The target is the serine/threonine-protein kinase PknE from Clavibacter michiganensis.

Target sequence: MQIGDGDKVVDIYLDAMCPHCREFEETSLSALLSDAAAGRAEIRVHPVAILDRLSSGSRYSTRAAADVVDVAVHHPDSVGSFLETLFAHQPEEGGSGLTDAQLGDLVRDATGEAASERGERAAYRMWVESRTAMATTGPLAETEDIPRLQGVPTVLVDGELYEGAGADGPAFSDFYSAY

Starting binder: VPLKNLETGEPLTAAEIALGRRHFREYLAKARAIVDAHPDATDEEAERLIAEVSREFVERNPGFDPDSLQ

Here is the predicted structure of the unmutated complex.
């Protein structure tokens, strides 16, 4: 899913259950979206579902990622707003997460429109499962720095892996500015 | 930086991107029709019913970058 058409390309792999993904959204995504709106960046959001084991069989990572795809397909300008509200309602580990109806409420809050019907939502869930399997198998088209998706968030700037997420490394803004 | 073929690493052409988008729209239409024909299916059953169509879409687009949905 692509936001903006600038020359600097940012790839973001994220999972709705991941606390570090919420932190990245809160600290870094707004500045990236502003850069994309100014024509300086292309942001590619890769919603994945590698943390379904943390939601007690409810498949929250899959269901939430599919709704990100739905928003991106039908309301591309609302992806940033949807991600913000999605992570603001991030479930606690071990619970069942938001229901499909509650996720639909977040879609409406961000877009002004209802989530897609059951058939399309099911198709987006299968898409997310296929994309997650491909990413975790590898290779990744965007980089040779890692052989496959190894965790979330994974952030690439022009194919270069940002290694500071969740660590004592440089702030993302410092890494991003180097490109 | 253009979207890339997952098998070759070469940039996708505009024609390849457009074809992948068309195949994705066809996939959504097929999946919706299948699920609508089974109104009593659970969500798990619905996903099983569309699994072959999903697999077929992935197979038709083996070098297609998943981010070409724009």
């Amino acid at each position: 899913m692509q936001i903006g058409d600038g020359d600097k390309v940012v790839d973001i792999y994220l999972d709705a259950m991941c606390p570090h993904c919420r932190e990245f959204e809160e600290t870094s995504l707004s500045a990236l979206l502003s850069d994309a709106a100014a024509g300086r960046a292309e942001i590619r959001v890769h919603p994945v579902a590698i943390l379904d084991r943390l939601s007690s069989g409810s498949r929250y990572s899959t269901r939430a990622a599919a709704d990100v795809v739905d928003v991106a397909v039908h309301h591309p300008d609302s992806v940033g707003s949807f991600l913000e509200t999605l992570f603001a309602h991030q479930p606690e580990e071990g619970g069942s997460g938001l229901t499909d109806a509650q996720l639909g409420d977040l879609v409406r809050d961000a877009t002004g429109e209802a989530a897609s019907e059951r058939g399309e939502r099911a198709a987006y869930r299968m898409w997310v499962e296929s994309r997650t399997a491909m990413a975790t198998t590898g290779p990744l088209a965007e980089t040779e720095d890692i052989p496959r998706l190894q965790g979330v968030p994974t952030v690439l700037v022009d194919g270069e892996l940002y290694e500071g997420a969740g660590a004592d490394g440089p702030a993302f803004s410092d890494f991003y500015s180097a490109y | 930086v253009p979207l890339k073929n997952l098998e070759t690493g070469e940039p996708l052409t505009a024609a390849e991107i457009a074809l992948g988008r068309r195949h994705f729209r066809e996939y959504l239409a097929k999946a919706r029709a299948i699920v609508d024909a089974h109104p009593d299916a659970t969500d798990e059953e619905a996903e099983r019913l569309i699994a072959e169509v999903s697999r077929e879409f992935v197979e038709r687009n083996p070098g297609f970058d998943p981010d070409s949905l724009q």

All structures and binding outcomes here are predictions drawn from modeled interfaces, not measurements.

## Mutant 1: F24K/I50K

What does F24K/I50K do to the starting binder, our first reference?

Prediction: A large loss, with no reliable binding pose. In the reference, F24 on the binder's first helix rests against target Y124 and W127, while I50 on the second meets target A122, A123 and M126. Lysines probably suit this largely nonpolar surface poorly, though the two mutations cannot be judged separately.

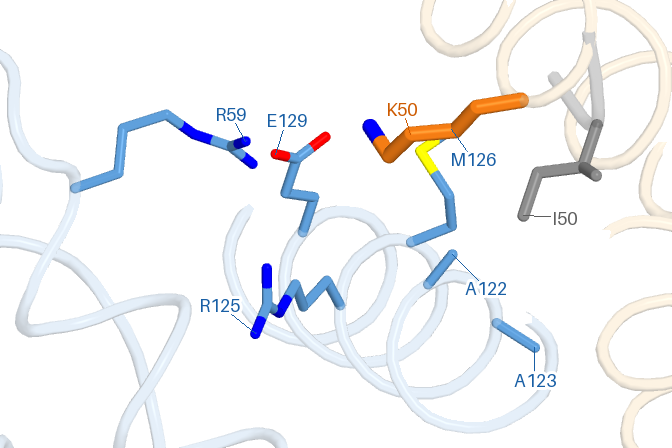
I50K near target A122, A123 and M126, with the old side chain gray, the new one orange and target residues blue. In every panel, a dashed line is a polar contact in that particular model; the text goes by what most predictions agree on, which may be fewer bonds.

## Mutant 2: D65F

How does the loop mutation D65F fare?

Prediction: It ranks higher and becomes the reference. The aspartate lies near target E142, a like charge, whereas the phenylalanine packs against target M1, R44, V45 and H46. Trading repulsion for a ring that can bury surface likely explains the gain. Binder V58 also reaches target M134, although binder D67 gives up its hydrogen bond to target M1.

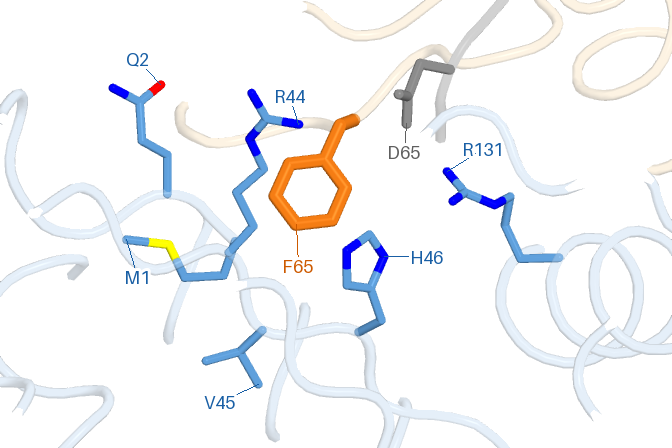
D65F with target M1, R44, V45 and H46.

## Mutant 3: P2S/L3P/F57H

What comes of P2S/L3P near the N-terminus, together with F57H in the second helix?

Prediction: A gain, so all three mutations carry forward. Binder position 2 only grazes the target before and after. P3 keeps the leucine's contact with target R44 but not with E142, and H57 lies more loosely against target W127 than the phenylalanine does. Apart from a new hydrogen bond between the binder's N61 backbone and target R131, the contacts do little to explain the result.

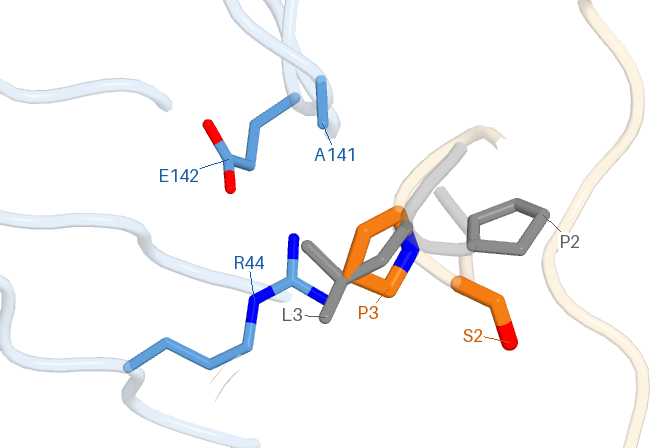
P2S and L3P beside target R44, A141 and E142.

## Mutant 4: V35R/R55M/G63P

Where does V35R/R55M/G63P rank?

Prediction: Far lower, and the model finds no convincing complex. Reference V35, in the first helix, sits against target R118 and G119, while binder R55 and G63 merely brush target S130 and A141. An arginine could crowd and repel target R118, but proline may also distort the loop at position 63.

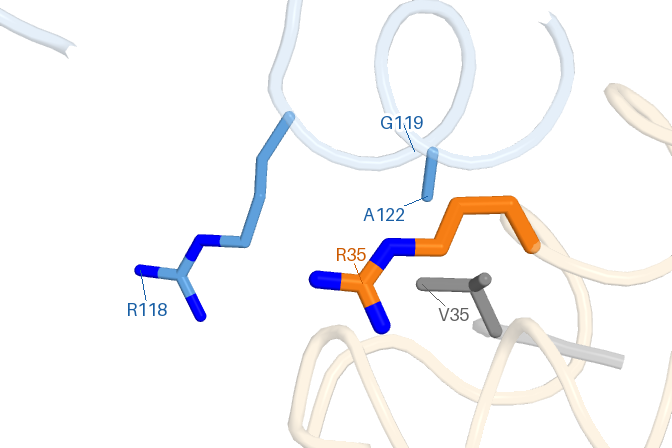
V35R next to target R118, G119 and A122.

## Mutant 5: V1F/F24Q

What happens with V1F/F24Q?

Prediction: Another large loss, without a dependable pose. The binder's terminal V1 has only glancing contact with target R44 and D158. That makes F24Q the likelier cause, since polar glutamine cannot replace a ring lying against target Y124 and W127.

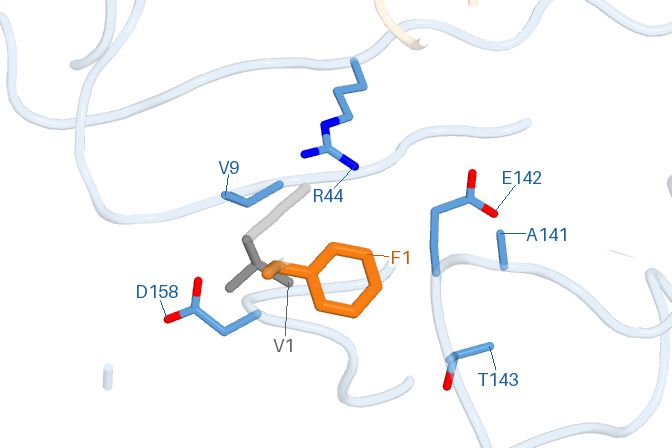
V1F near target R44, E142 and D158.

## Mutant 6: Y27L/F65S

How does the binder respond to Y27L/F65S, which replaces two aromatic residues?

Prediction: The pair is predicted to diminish binding sharply, leaving the pose uncertain. Y27 in the first helix packs against target A123 and W127 and hydrogen-bonds to the A123 backbone, a bond the leucine side chain cannot make. Serine, meanwhile, has little surface to offer where binder F65 meets target M1 and R44 through H46. Either change could be responsible.

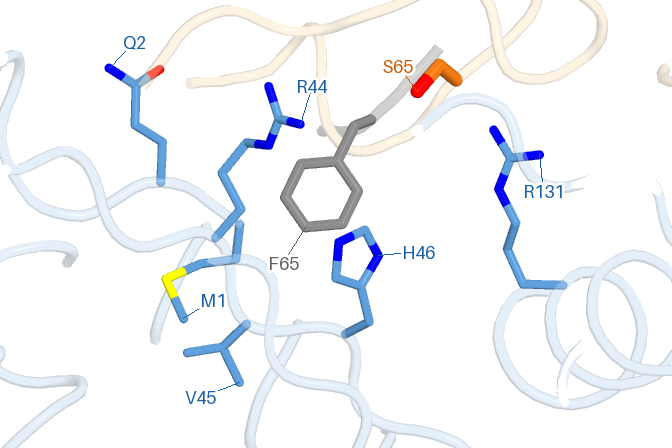
F65S with target M1, R44, V45 and H46.

## Mutant 7: L28F/I50V/Q70L

What is the effect of L28F/I50V/Q70L?

Prediction: A large loss. Locally, the contacts look richer: binder F28 and V50 each add target A123. At the C-terminus, where Q70 skims target V73 and H74, L70 packs against target M1, V69 and W127 and forms a backbone hydrogen bond with Q2. However, the pose shifts, separating binder F24 from target Y124 and binder V35 from target R118. The new contacts may come at the expense of a better overall fit.

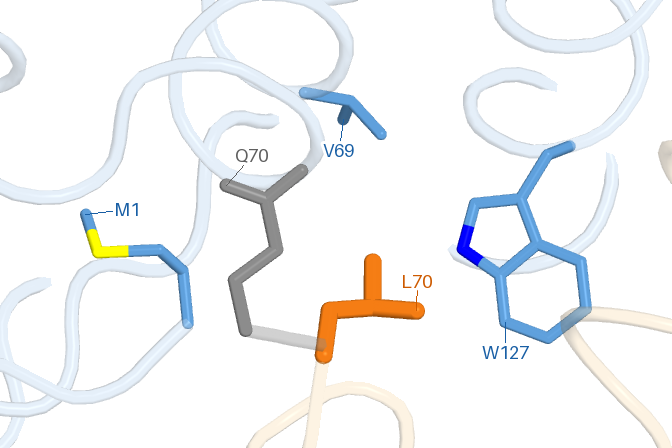
Q70L among target M1, V69 and W127.

## Mutant 8: L6Y/F24I

How does L6Y/F24I compare with the reference?

Prediction: It ranks far lower, with no trustworthy pose. Tyrosine adds bulk to the N-terminal loop where L6 meets target A141, and isoleucine removes the ring facing target Y124 and W127. With lysine, glutamine and isoleucine at position 24 all appearing in large losses, hydrophobicity alone may not be enough there, although each comes with a second mutation.

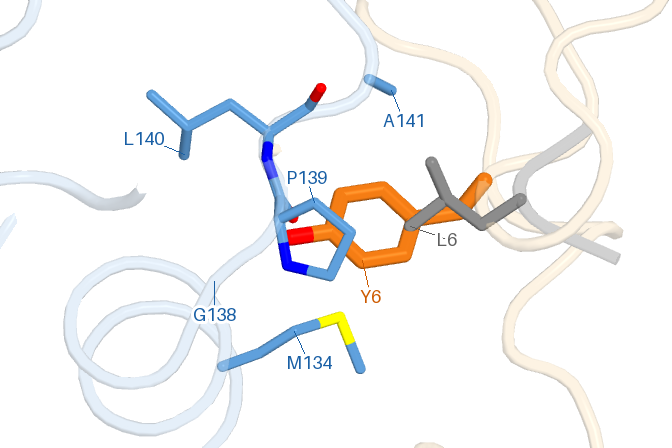
L6Y near target P139, L140 and A141.

## Mutant 9: L6M/T42I

What does L6M/T42I change?

Prediction: Essentially a tie, and the reference stays. Flexible methionine preserves the leucine's packing on target A141. In the loop between the binder's helices, I42 loses the backbone hydrogen bond that T42 makes to target R118, and the binder's N61 and F64 backbones let go of target R131. These particular bonds appear dispensable here.

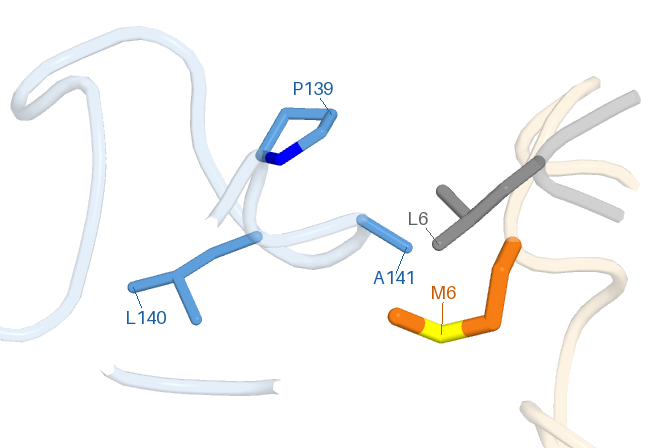
L6M beside target P139, L140 and A141.

## Mutant 10: K4V/V35Y

What follows from placing K4V in the N-terminal loop and V35Y in the first helix?

Prediction: A loss. K4 has a salt bridge to target E144 and a backbone hydrogen bond to A141, while V4 simply packs against A141. Y35 keeps the valine's contacts and adds target A122, but binder I50 loses that same residue, and binder A41 loses its hydrogen bond to target R118. The larger ring may be displacing its neighbors.

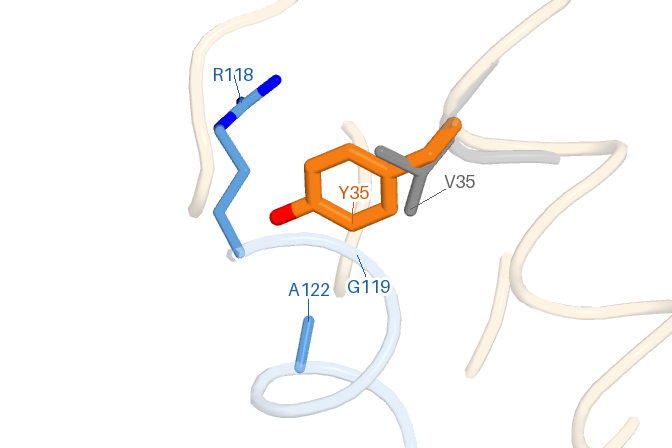
V35Y against target R118, G119 and A122.

## Mutant 11: R32N/T42S/P66A

How does R32N/T42S/P66A turn out?

Prediction: It falls far below the reference. In the first helix, the R32 salt bridge to target E120 gives way to a hydrogen bond from N32 to that residue's backbone. S42 retains the backbone bond to target R118, but A66 only grazes target W127, which the loop proline packs against. Weaker charge pairing and looser packing may both contribute.

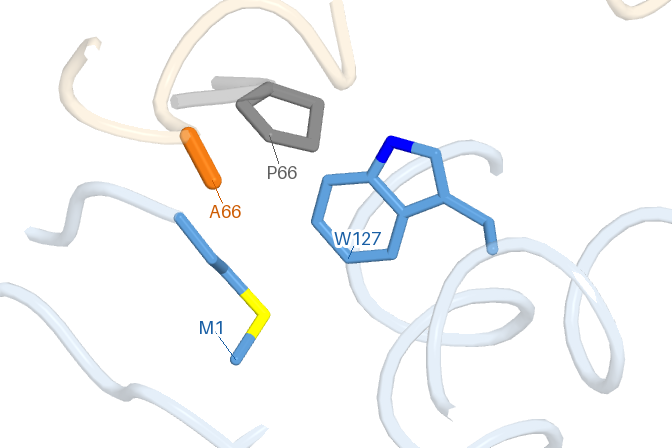
P66A near target M1 and W127.

## Mutant 12: R32A/S54P/Q70R

What does the model make of R32A/S54P/Q70R?

Prediction: These mutations are predicted to diminish binding. Alanine gives up the salt bridge to target E120. Binder S54 packs on target M126 and hydrogen-bonds to its backbone and to S130, whereas P54 holds no lasting contact and may strain the second helix. Binder R55 picks up both target residues, apparently without making up the difference. R70, like the glutamine, stays at the fringe near target V73 and H74.

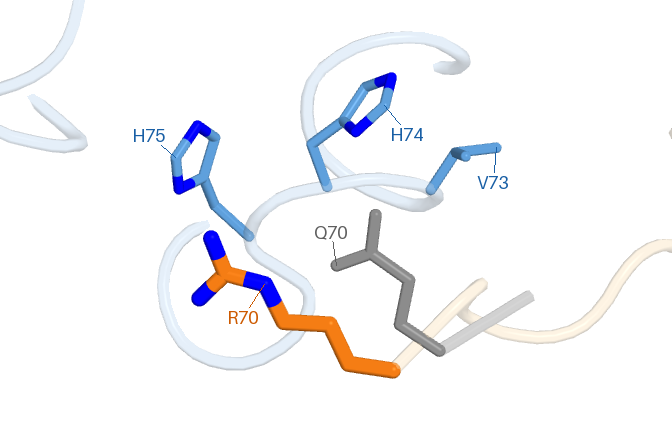
Q70R beside target V73, H74 and H75.

## Mutant 13: V58I/F65M/D67T

How does V58I/F65M/D67T perform?

Prediction: It ranks lower. Isoleucine in the second helix keeps the valine's contact with target S130 but loses M134. In the following loop, M65 abandons the phenylalanine's patch around target M1 and R44 and just brushes R131, while T67 loses the aspartate's contact with target Q2. Binder P66 also leaves target W127, suggesting that the whole loop sits more loosely.

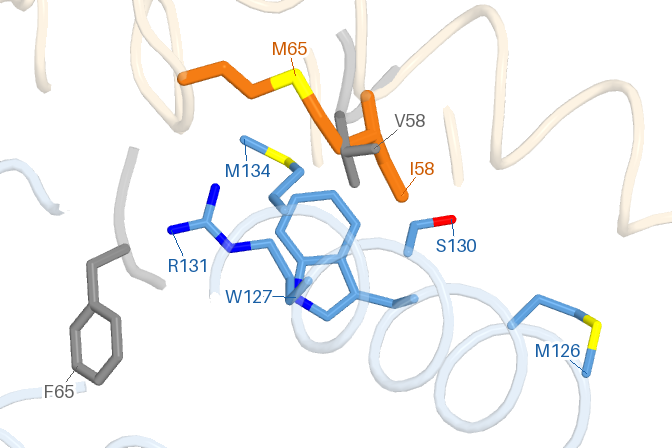
V58I and F65M near target S130, R131 and M134.

## Mutant 14: P62R/L69V

What does P62R/L69V do in the C-terminal loop?

Prediction: A large gain, making this the new reference. Binder L69 rests on target V73, but the shorter valine settles against target M1, V69 and W127. R62 loses the proline's backbone hydrogen bond to target R131 and only skims M134. Binder L28 and R32 gain packing on target E120, while binder E47 loses its salt bridge to target R125. Better nonpolar packing is a plausible cause, perhaps helped by a loop freed of its proline.

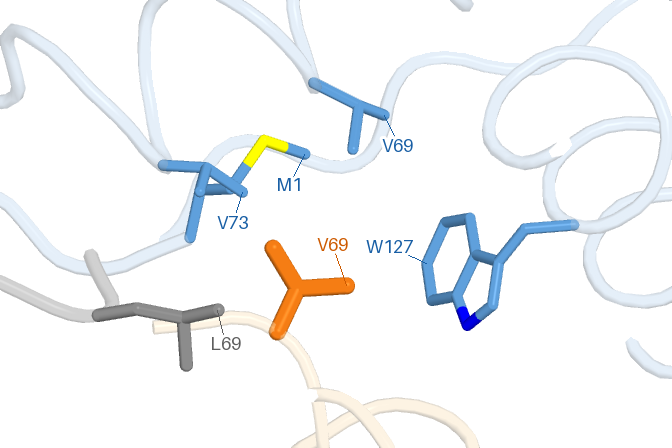
Binder L69V with target M1, V69, V73 and W127.

## Mutant 15: L28Y/A41D

What is the outcome of L28Y/A41D?

Prediction: A loss. Y28 keeps the leucine's contacts with target E120 and Y124 and extends to V73. D41 preserves the backbone hydrogen bond to target R118 but forms no salt bridge with it. Binder Q70 loses its hydrogen bond to target Q2 as binder R21 gains one. The contacts offer no clear explanation, though both aromatics tried at position 28 occur in lower-ranked mutants.

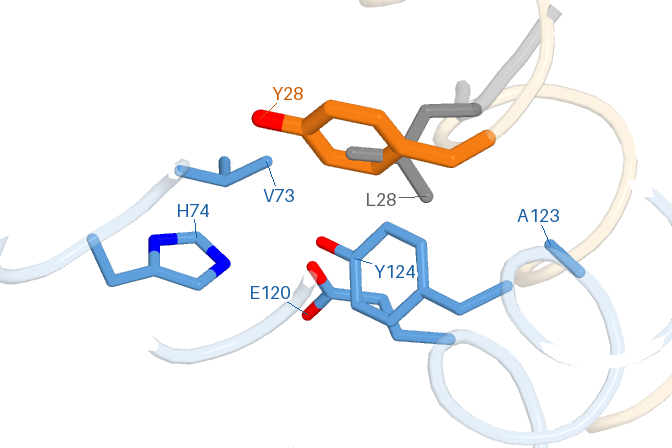
L28Y among target V73, E120 and Y124.

## Mutant 16: K4V/Q70P

How does K4V fare when paired with Q70P?

Prediction: The pair is predicted to boost binding, and both mutations join the reference. V4 gives up the salt bridge to target E144 but keeps the backbone hydrogen bond to A141 and adds packing there. P70 loses the glutamine's hydrogen bond to target Q2, lying lightly against M1, Q2, A72 and V73, and may stiffen the tail. Neither mutation can take sole credit, but the result points toward V35Y as the liability in mutant 10.

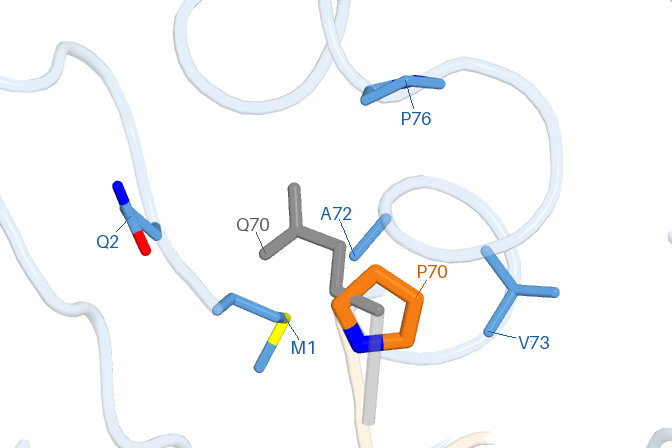
Q70P near target M1, Q2, A72 and V73.

## Mutant 17: P39E/A41G

What happens when P39E/A41G alters the loop between the helices?

Prediction: A large loss, with no reliable pose. Binder P39 and A41 both hydrogen-bond to target R118 through their backbones. The new residues could in principle do the same, but removing a proline and adding a glycine probably makes the loop too flexible to hold that arrangement.

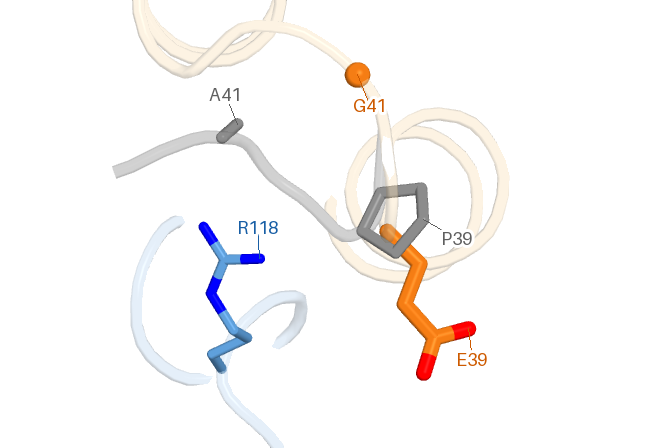
P39E and A41G beside target R118.

## Mutant 18: P3N/Y27H/A41K

Where does P3N/Y27H/A41K land?

Prediction: Far below the reference, again lacking a credible pose. Asparagine replaces a proline packed against target R44 and A141. Histidine may be too short to reproduce the tyrosine's hydrogen bond to the target A123 backbone, and lysine brings positive charge near target R118. Any of these could contribute.

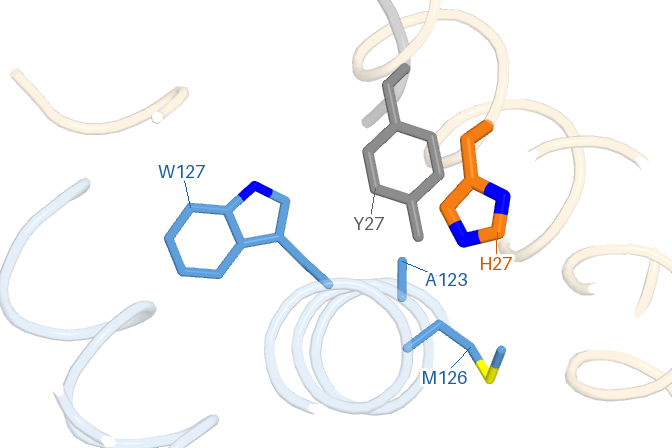
Y27H near target A123, M126 and W127.

## What the target asks of a binder

The best design is mutant 16, a large predicted gain over the start. It carries P2S/L3P/K4V/F57H/P62R/D65F/L69V/Q70P.

Final sequence: VSPVNLETGEPLTAAEIALGRRHFREYLAKARAIVDAHPDATDEEAERLIAEVSREHVERNRGFFPDSVP

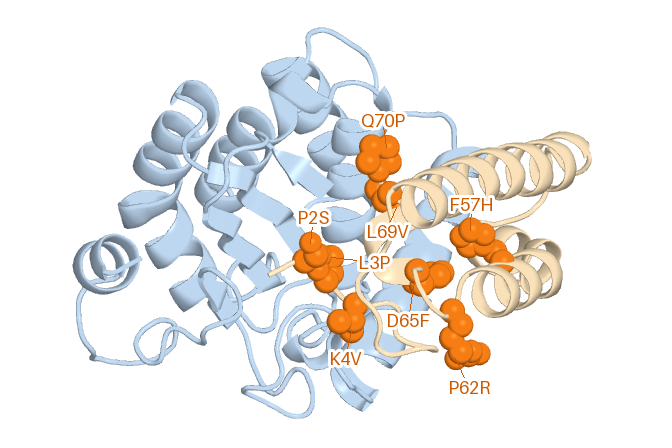
The final complex, with the target pale blue, the binder pale orange and side chains that differ from the start as orange spheres.

The predictions favor a largely nonpolar helical face against target A122 through W127. That means aromatic F24 on target Y124 and W127, Y27 hydrogen-bonded to the target A123 backbone, and aliphatic L28 and I50 alongside. Compact V35 fits by target G119, and small S54 by target M126.

Around this core, the favored design pairs binder R32 with target E120, binder D43 with target R118 and R125, and binder E47 with target R59. The backbone of binder P39, A41 and T42 also holds target R118, probably helped by a firm loop.

At the ends, the models prefer nonpolar side chains. Binder P3, V4 and L6 gather around target A141, with methionine apparently tolerated at position 6. Binder V69 packs against target V69 and W127. F65, the only mutation isolated as a predicted gain, finishes against target W127, S130, R131 and M134, away from its first site, so its ring may matter more than its exact partners.

The predictions argue against replacing the rings at binder positions 24, 27 and 65, enlarging 28 or 35, removing the charge at 32, putting proline at 54, or loosening the loop between the helices. Because these changes all come in combinations, each warning is an inference.